A tryptophan on a helix is the most distinctive residue of this site on a molybdenum cofactor biosynthesis protein. The binder is an antibody Fv, with each chain numbered sequentially. All structures and effects on binding reported here come from computation, not experiment.

Target, possibly a single domain: MNAQTMPHSGRIILPLLDNNGAPMPHDALVRSLADTFGGVTASPARGAWIARDGRTDDEPVVVYAISSDQPPHRLLCAAAWVLSATLQDAVFVEIDGAATILHR

Starting design: VH: QVQLQQSGAEVKKPGESLKISCKGSGYTFTDYLVGWVRQMPGKGLEWMGIIMPDLNMKRYSPSFQGQVTISADKSISTAYMQWSSLKASDTAMYYCARGGSPIVTDDDAYFDLYFAIWGQGTMVTVSS VL: DIQMTQSPSTLSASVGDRVTITCRASQSIRNYLAWYQQKPGKAPKLLIYQASTLQSGVPSRFSGSESGTEFTLTISSLQPDDFATYYCQQTYVLLLTFGQGTKLEIK

Folding the sequences together gives this model.
């Protein structure tokens, strides 16, 4: 069997809970991403960030990993959709090895 | 010129199916969100749901989840709303509307969910 | 869900009056608020987005402002064409919500 190459990859990192402490709609997001890109791997993880004021943010997250033959801007659109579906101020997205933080 | 052209008025009976359309023209259809808004006779505006046609990603208002299906065919720049079994309480005006800016421009994402362009509306009347 | 509470429900005014319509969000939505005008039998028309930015082609007598979770639409000198129903909408997060509307009637 020949190898199948997916020229684009991405990760979207989303907190387990929104800023109000309510569950994020991770099951619905998994279905949407899988339908859109043909598959997604959702992995629980721990995210730790140092804010500019020195405060440490430390929280459970879900990492959505996507491999795709689709253009990179579609991964950015997916990340923007994820952000618009939540109460988060920002979302981390990595596209083809390059990290971007989308801010409201 | 940027337009959303909706399908014509419908008169239906309870239990019948219906699919109404919203065709976008004068812009790149896949760059923008399309929302659906219901207005019952003499009542206010109710957001029903929204779709990102390029990625077929959609979200419904809880009041409408399971009641309607939102879809899009990007090859003909058209969004749809579909009922499998209409009820008399579905009698209303239905608007489609487009976002004010592209979701992504260059390597940036925009993030304001207002509706700048509106279709003319589709009146749906469901009666025995 | 973010609720938008709009007041008053009905407002009677005369041509030339200064009119203020208020919309309150149940939680912070920053400046992500839009105002729409709707006349009978017509689709809504965007007036203002981002709380205070005037949409192209909208007369300068319309303005918007915010203070915390309270948003106002002001018409500085009411014209005959301004008798309509006005809606606010939070545009901050999906599960978008409208205010219930304010009907502006001629006195």
């Amino acid at each position: 069997m020949n190898a199948q190459t997916m020229p684009h990859s991405g990760r979207i990192i989303l907190p387990l809970l929104d800023n109000n402490g309510a569950p994020m709609p991770h099951d619905a997001l998994v279905r949407s991403l899988a339908d859109t890109f043909g598959g997604v791997t959702a992995s629980p993880a721990r995210g730790a960030w140092i804010a500019r004021d020195g405060r440490t943010d430390d929280e459970p997250v879900v990492v959505y990993a996507i491999s795709s033959d689709q253009p990179p801007h579609r991964l950015l659109c997916a990340a923007a959709w994820v952000l618009s579906a939540t109460l988060q101020d920002a979302v981390f997205v990595e596209i083809d090895g390059a990290a971007t933080i989308l801010h409201r | 010129q940027v337009q959303l052209q909706q399908s014509g008025a419908e008169v239906k009976k309870p239990g019948e199916s219906l699919k109404i359309s919203c065709k976008g023209s004068g812009y790149t259809f896949t760059d923008y969100l399309v929302g659906w808004v219901r207005q019952m006779p003499g009542k206010g505006l109710e957001w029903m749901g929204i779709i990102m046609p390029d990625l077929n990603m959609k979200r419904y208002s809880p009041s409408f989840q399971g009641q309607v299906t939102i879809s899009a065919d990007k090859s003909i720049s058209t969004a749809y709303m579909q009922w499998s079994s209409l009820k008399a309480s579905d009698t209303a005006m239905y608007y489609c509307a487009r976002g004010g800016s592209p979701i992504v421009t260059d390597d940036d994402a925009y993030f304001d969910l207002y509706f700048a362009i509106w279709g003319q509306g589709t009146m749906v009347t469901v009666s025995s | 869900d973010i609720q938008m509470t709009q007041s008053p429900s009905t407002l009677s005014a005369s041509v030339g009056d200064r009119v203020t319509i208020t919309c309150r969000a149940s939680q912070s939505i920053r400046n992500y608020l839009a105002w729409y005008q709707q006349k009978p039998g017509k689709a809504p028309k965007l007036l203002i987005y981002q709380a205070s930015t005037l949409q192209s082609g909208v007369p300068s007598r319309f303005s918007g402002s915010e203070s915390g979770t309270e948003f106002t639409l002001t018409i500085s000198s009411l014209q005959p064409d301004d008798f309509a129903t006005y809606y606010c909408q939070q545009t901050y997060v999906l599960l978008l919500t409208f205010g219930q509307g304010t009907k502006l009637e001629i006195k």

Initially, heavy-chain CDR-H1 and CDR-H2 meet target Trp81, and CDR-H3 lies along the same helix. The light chain reaches target Ser84 to Asp89 and Arg104. Each variant is compared with the baseline, the best design up to that point.

## Variant 1

With heavy-chain Val104→Gly, Ala109→Asp and Phe111→Asn and light-chain Arg30→Lys, predicted binding worsens sharply. No reliable bound arrangement emerges. The original heavy-chain residues cover target Leu76, Cys77, Ala80, Leu83, Ser84 and Leu102, a largely nonpolar surface that glycine and polar groups probably suit poorly. Lysine keeps the charge with which light-chain Arg30 pairs with target Asp89.

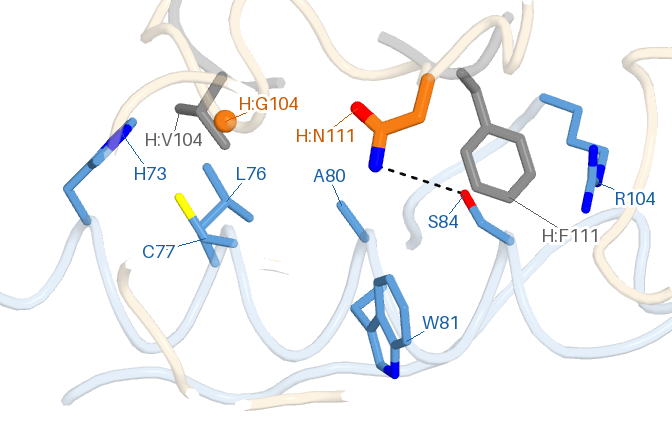
Heavy-chain Phe111→Asn and Val104→Gly near target Leu76, Cys77 and Ala80, with old side chains gray, new ones orange and target residues blue. The close-ups each come from a single predicted structure, whose polar contacts are dashed; some don't hold up in repeat predictions, and the text doesn't count them.

## Variant 2

When heavy-chain Leu33→Phe, Val104→Ile, Ala109→Phe and Phe111→Leu are introduced, modelled binding is weakened. Heavy-chain Phe33 still meets target Trp81, and Phe109 adds target Ala80, but Ile104 loses target Cys77 and Leu111 loses target Leu83. All the replacements are hydrophobic, suggesting that shape also matters.

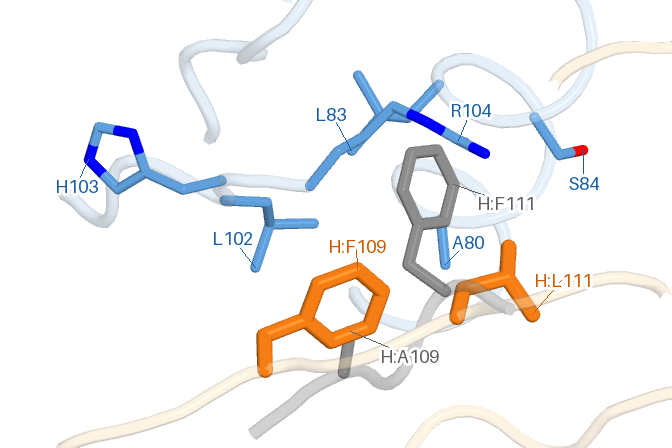
Heavy-chain Phe111→Leu and Ala109→Phe near target Ala80, Leu83, Ser84 and Leu102.

## Variant 3

The binder bearing heavy-chain Ala109→Val and Phe111→Met and light-chain Tyr92→Ile is predicted to stick better than the baseline. Heavy-chain Val109 extends from target Leu102 to Leu76 and Ala80, while the flexible Met111 trades target Leu83 for Trp81. Light-chain Ile92 keeps the tyrosine's packing against target Leu87 and Arg104 and its backbone hydrogen bond to Arg104. Fuller coverage of the helix may explain the gain, though no mutation is isolated. All three are carried forward.

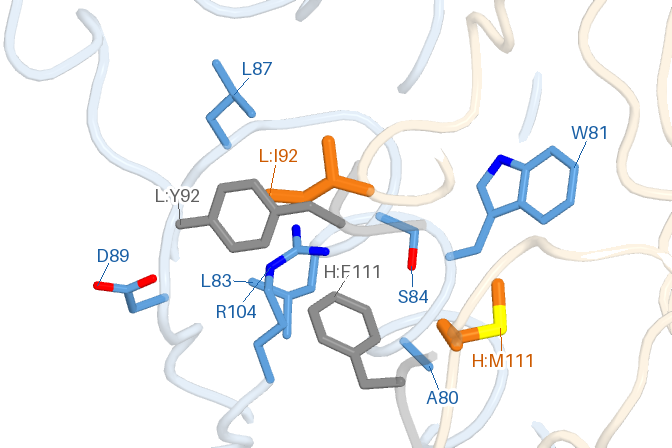
Heavy-chain Phe111→Met and light-chain Tyr92→Ile near target Trp81, Leu87 and Arg104.

## Variant 4

In the presence of heavy-chain Asp54→Trp and Met57→Gln and light-chain Tyr32→Trp and Leu94→Ile, computed binding appears greatly diminished. The complex cannot be placed with confidence. In the baseline, heavy-chain Asp54 forms a salt bridge with target Arg74, and Met57 lies among target Ser32, Leu33, Thr36, Ala78 and Trp81. Light-chain Tyr32 and Leu94 meet target Arg104 and Trp81, respectively. Crowding by the tryptophans or burial of the polar glutamine could be responsible.

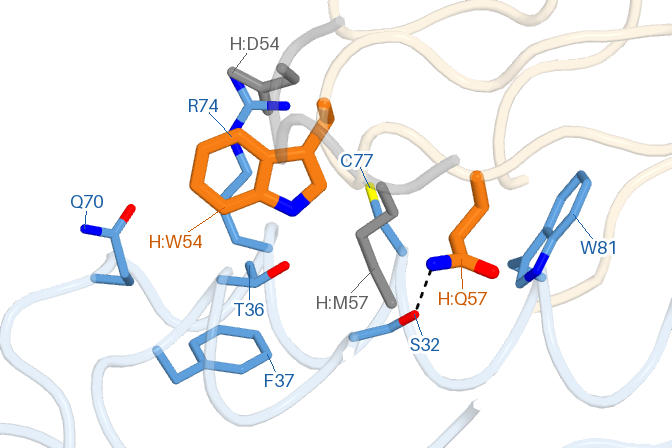
Heavy-chain Asp54→Trp and Met57→Gln near target Thr36, Arg74 and Trp81.

## Variant 5

For heavy-chain Val104→Tyr, the predicted result is a gain over the baseline. The valine touches only target Cys77, whereas the longer aromatic side chain also reaches His73. Heavy-chain Ile103 and Val109 now contact that cysteine too, so the ring plausibly helps seat CDR-H3 on the helix. The mutation is retained.

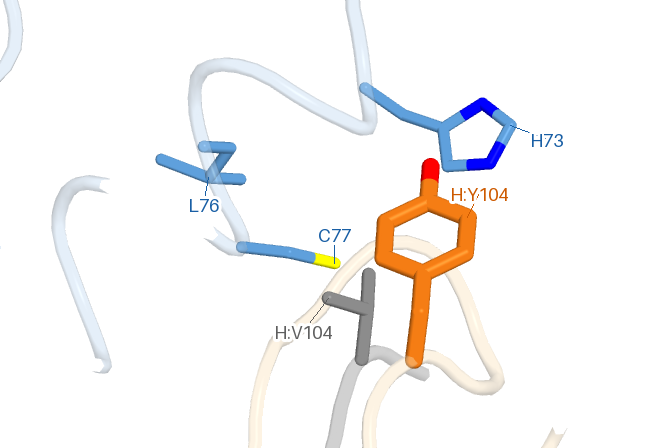
Heavy-chain Val104→Tyr near target His73, Leu76 and Cys77.

## Variant 6

With heavy-chain Leu33→Phe and Arg59→Val and light-chain Val93→Leu, predicted binding worsens. Heavy-chain position 33 loses steady contact with target Trp81, although Val59 keeps it, and light-chain Leu93 still meets target Thr86 and Leu87. Heavy-chain Leu55 and Met111 lose target Ala78 and Ser84, respectively, suggesting a looser fit.

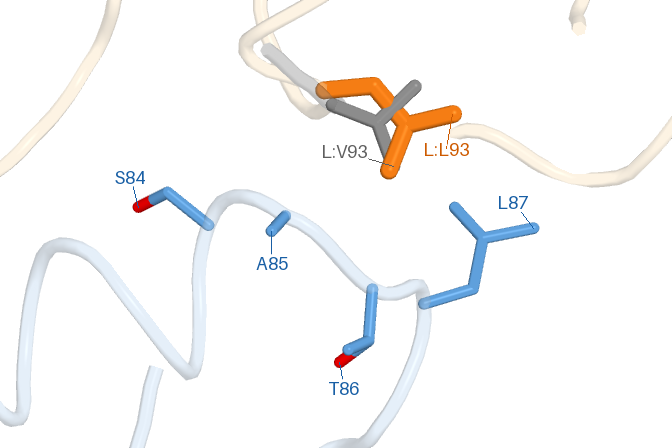
Light-chain Val93→Leu near target Ala85, Thr86 and Leu87.

## Variant 7

When heavy-chain Met52→Ile, Lys58→Arg, Arg59→Lys and Ile103→Phe are introduced, modelled binding is greatly weakened. Heavy-chain Ile52 adds target Cys77, and Phe103 spreads from that cysteine to Ala80 and Trp81, while positions 58 and 59 change little. Heavy-chain Leu33 loses target Trp81, perhaps displaced by the new ring, but the contacts do not explain so large a drop.

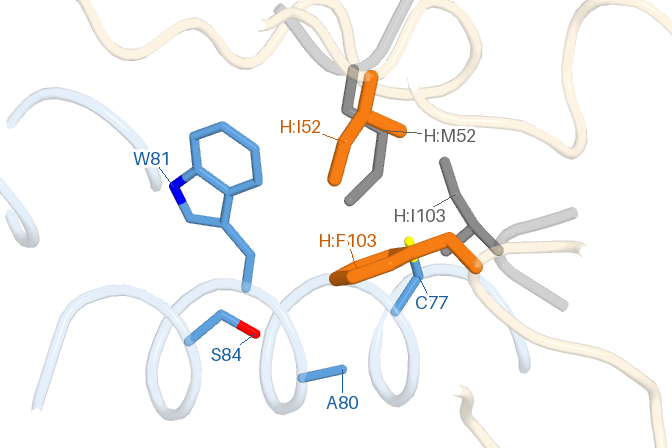
Heavy-chain Ile103→Phe and Met52→Ile near target Cys77, Ala80 and Trp81.

## Variant 8

The binder bearing heavy-chain Asp54→Leu is predicted to stick far worse than the baseline. The salt bridge to target Arg74 gives way to packing against Arg74 and Thr36, with a backbone hydrogen bond to Thr36. The binder shifts, and heavy-chain Leu55 loses its own bond to target Thr36 and its contacts with Arg74 and Cys77. In this setting, the aspartate appears to hold CDR-H2 in register.

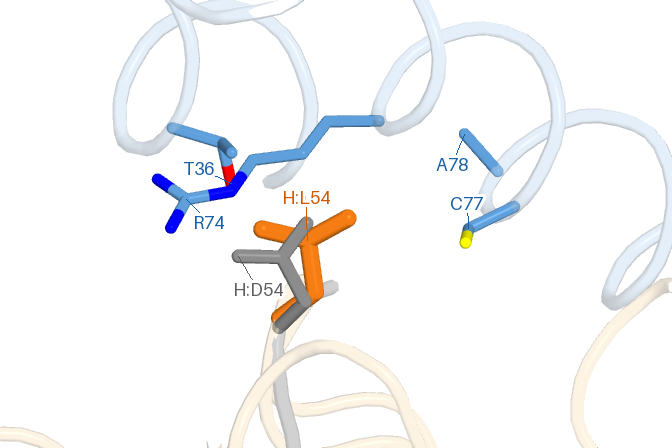
Heavy-chain Asp54→Leu near target Thr36, Arg74 and Cys77, with the old binder laid onto the new pose.

## Variant 9

In the presence of heavy-chain Asp54→Leu, Arg59→Asn and Ile103→Val and light-chain Leu94→Phe, computed binding appears enhanced. Heavy-chain Leu54 again replaces the salt bridge with packing on target Arg74, but this time Leu55 keeps its contacts. The smaller heavy-chain Asn59 and Val103 still touch target Trp81 and Cys77, respectively.

Light-chain Phe94 preserves the leucine's contacts with target Trp81, Ser84 and Ala85, including the main-chain hydrogen bond to Ser84. Its ring may suit the tryptophan better, and heavy-chain Ile50 also regains contact there. Since Asp54→Leu alone is unfavorable, its companions apparently compensate or change its effect. All four are carried forward.

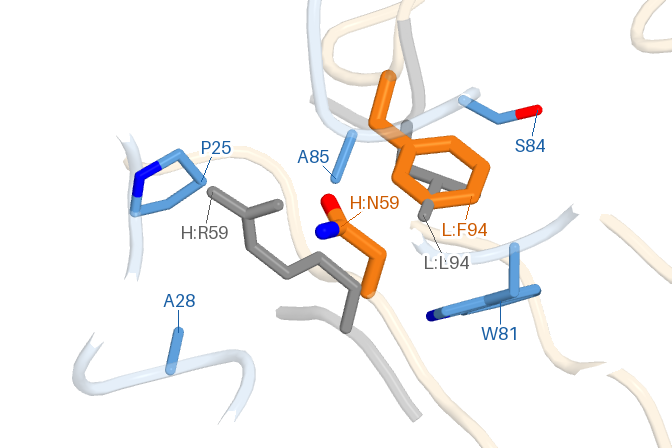
Light-chain Leu94→Phe and heavy-chain Arg59→Asn near target Trp81, Ser84 and Ala85.

## Variant 10

For light-chain Val93→Asn, the predicted result is a large loss relative to the baseline. Valine rests against target Ala85, Thr86 and Leu87, whereas asparagine keeps only Leu87 and gains no hydrogen bond. Heavy-chain Tyr104 and Val109 also lose target Cys77. The amide seems a poor substitute for compact nonpolar packing.

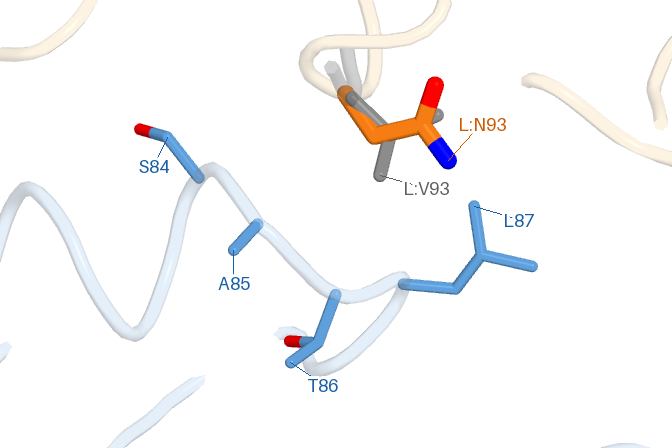
Light-chain Val93→Asn near target Ala85, Thr86 and Leu87.

## Variant 11

With heavy-chain Ile50→Leu, Met52→Ile and Val109→Ala and light-chain Phe94→Leu, predicted binding worsens sharply. Heavy-chain Leu50 loses target Trp81, Ile52 loses target Cys77, and Ala109 retains only target Leu76. Light-chain Leu94 keeps the main-chain bond to target Ser84 but none of the packing. Thinner coverage of the helix is the likely cause.

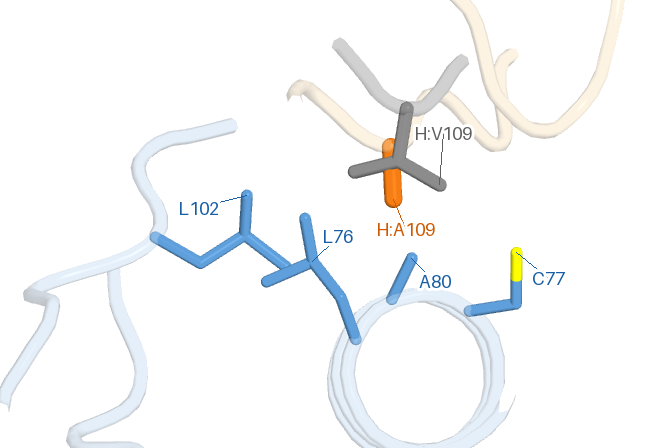
Heavy-chain Val109→Ala near target Leu76, Cys77, Ala80 and Leu102.

## Variant 12

When heavy-chain Val109→Ser and Met111→Asn and light-chain Ile92→Tyr and Phe94→Leu are introduced, modelled binding is greatly weakened. Both light-chain reversions preserve their contacts. Heavy-chain Ser109 has no lasting contact, and Asn111 leaves target Ala80 and Trp81 for Leu83. As in variant 1, polar side chains probably mismatch this nonpolar surface.

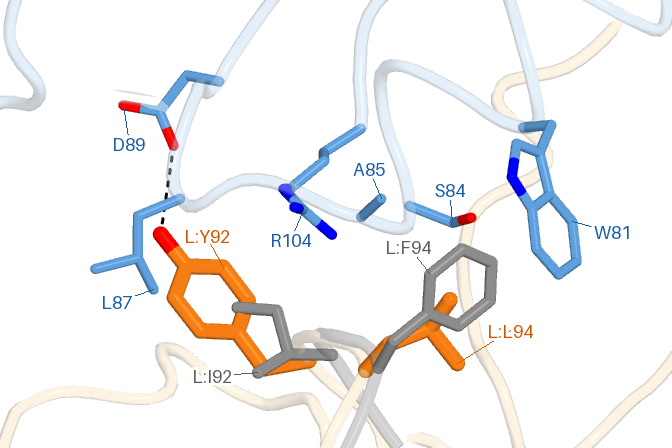
Light-chain Phe94→Leu and Ile92→Tyr near target Trp81, Ser84, Leu87 and Arg104.

## Variant 13

The binder bearing light-chain Arg30→Pro, Ile92→Gln and Val93→Tyr is predicted to stick far worse than the baseline. Proline removes the salt bridge to target Asp89. Glutamine only grazes the target, losing the packing on Leu87 and the backbone bond to Arg104. Tyrosine trades target Ala85 and Thr86 for Arg104. Any of these losses could contribute.

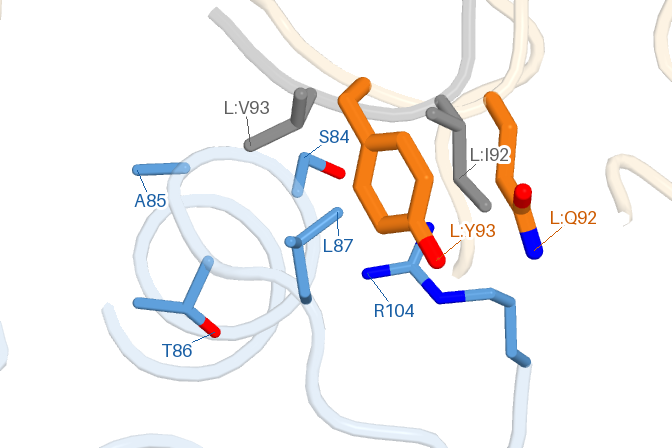
Light-chain Val93→Tyr and Ile92→Gln near target Thr86, Leu87 and Arg104.

## Variant 14

In the presence of light-chain Val93→Phe, computed binding appears greatly diminished. The ring gives up target Ala85, Thr86 and Leu87 and merely brushes Ser84, while light-chain Tyr32 loses target Arg104. Together with variant 10, this suggests that the position needs small size as well as hydrophobicity.

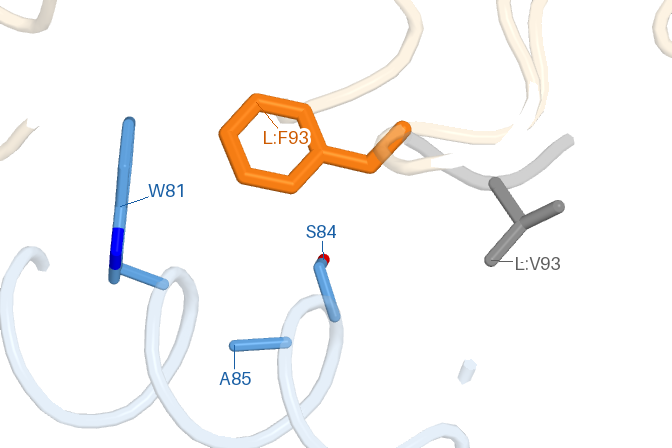
Light-chain Val93→Phe near target Trp81, Ser84 and Ala85, with the old binder laid onto the new pose.

## Variant 15

For heavy-chain Leu113→His, the predicted result is a large loss relative to the baseline. The leucine hardly reaches target Ser84, whereas histidine packs against it and forms a hydrogen bond. However, heavy-chain Tyr104 loses target His73 and Cys77, and Val109 loses target Leu76. The new bond apparently comes at the cost of seating the rest of CDR-H3.

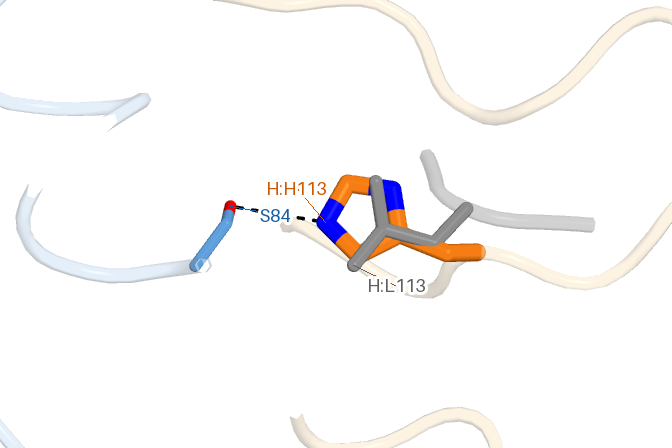
Heavy-chain Leu113→His beside target Ser84.

## Resulting design

Variant 9, which includes the mutations of variants 3 and 5, is the best overall. Its modelled interface is confident, and its predicted binding is far better than that of the starting design.

Final design: VH: QVQLQQSGAEVKKPGESLKISCKGSGYTFTDYLVGWVRQMPGKGLEWMGIIMPLLNMKNYSPSFQGQVTISADKSISTAYMQWSSLKASDTAMYYCARGGSPVYTDDDVYMDLYFAIWGQGTMVTVSS VL: DIQMTQSPSTLSASVGDRVTITCRASQSIRNYLAWYQQKPGKAPKLLIYQASTLQSGVPSRFSGSESGTEFTLTISSLQPDDFATYYCQQTIVFLLTFGQGTKLEIK

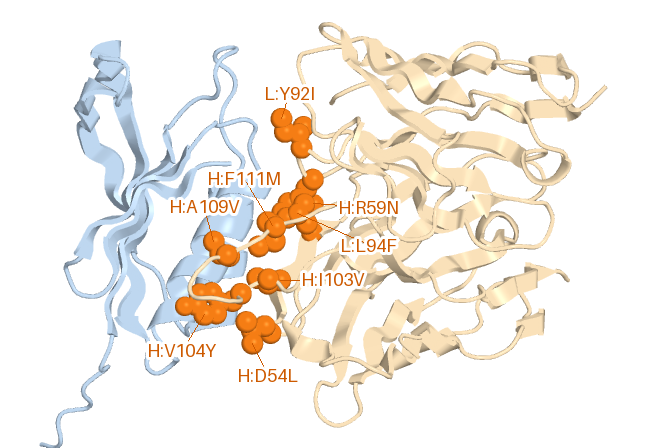
The final complex, with the target pale blue, the binder pale orange and side chains that differ from the start as orange spheres.

## What the predictions favor

The predictions favor a mostly nonpolar enclosure of target Trp81, formed by heavy-chain Leu33, Ile50, Met52, Met57 and Met111 and light-chain Phe94, with heavy-chain Asn59 alongside. Along the same helix, they favor an aromatic residue at heavy-chain 104 for target His73 and Cys77, and modest aliphatic residues at 103 and 109. Heavy-chain Leu55 holds target Thr36 and Cys77.

In the light chain, compact Val93 suits target Ala85 to Leu87. The favored design also keeps light-chain Arg30 paired with target Asp89, and backbone hydrogen bonds from light-chain 92 and 94 to target Arg104 and Ser84.

The predictions disfavor polar or aromatic replacements at light-chain 93, histidine at heavy-chain 113 and, on evidence from combined mutations, polar residues at heavy-chain 109 and 111. Giving up the salt bridge from heavy-chain Asp54 to target Arg74 is favored only with accompanying changes, and a new contact is best avoided if it unseats existing packing.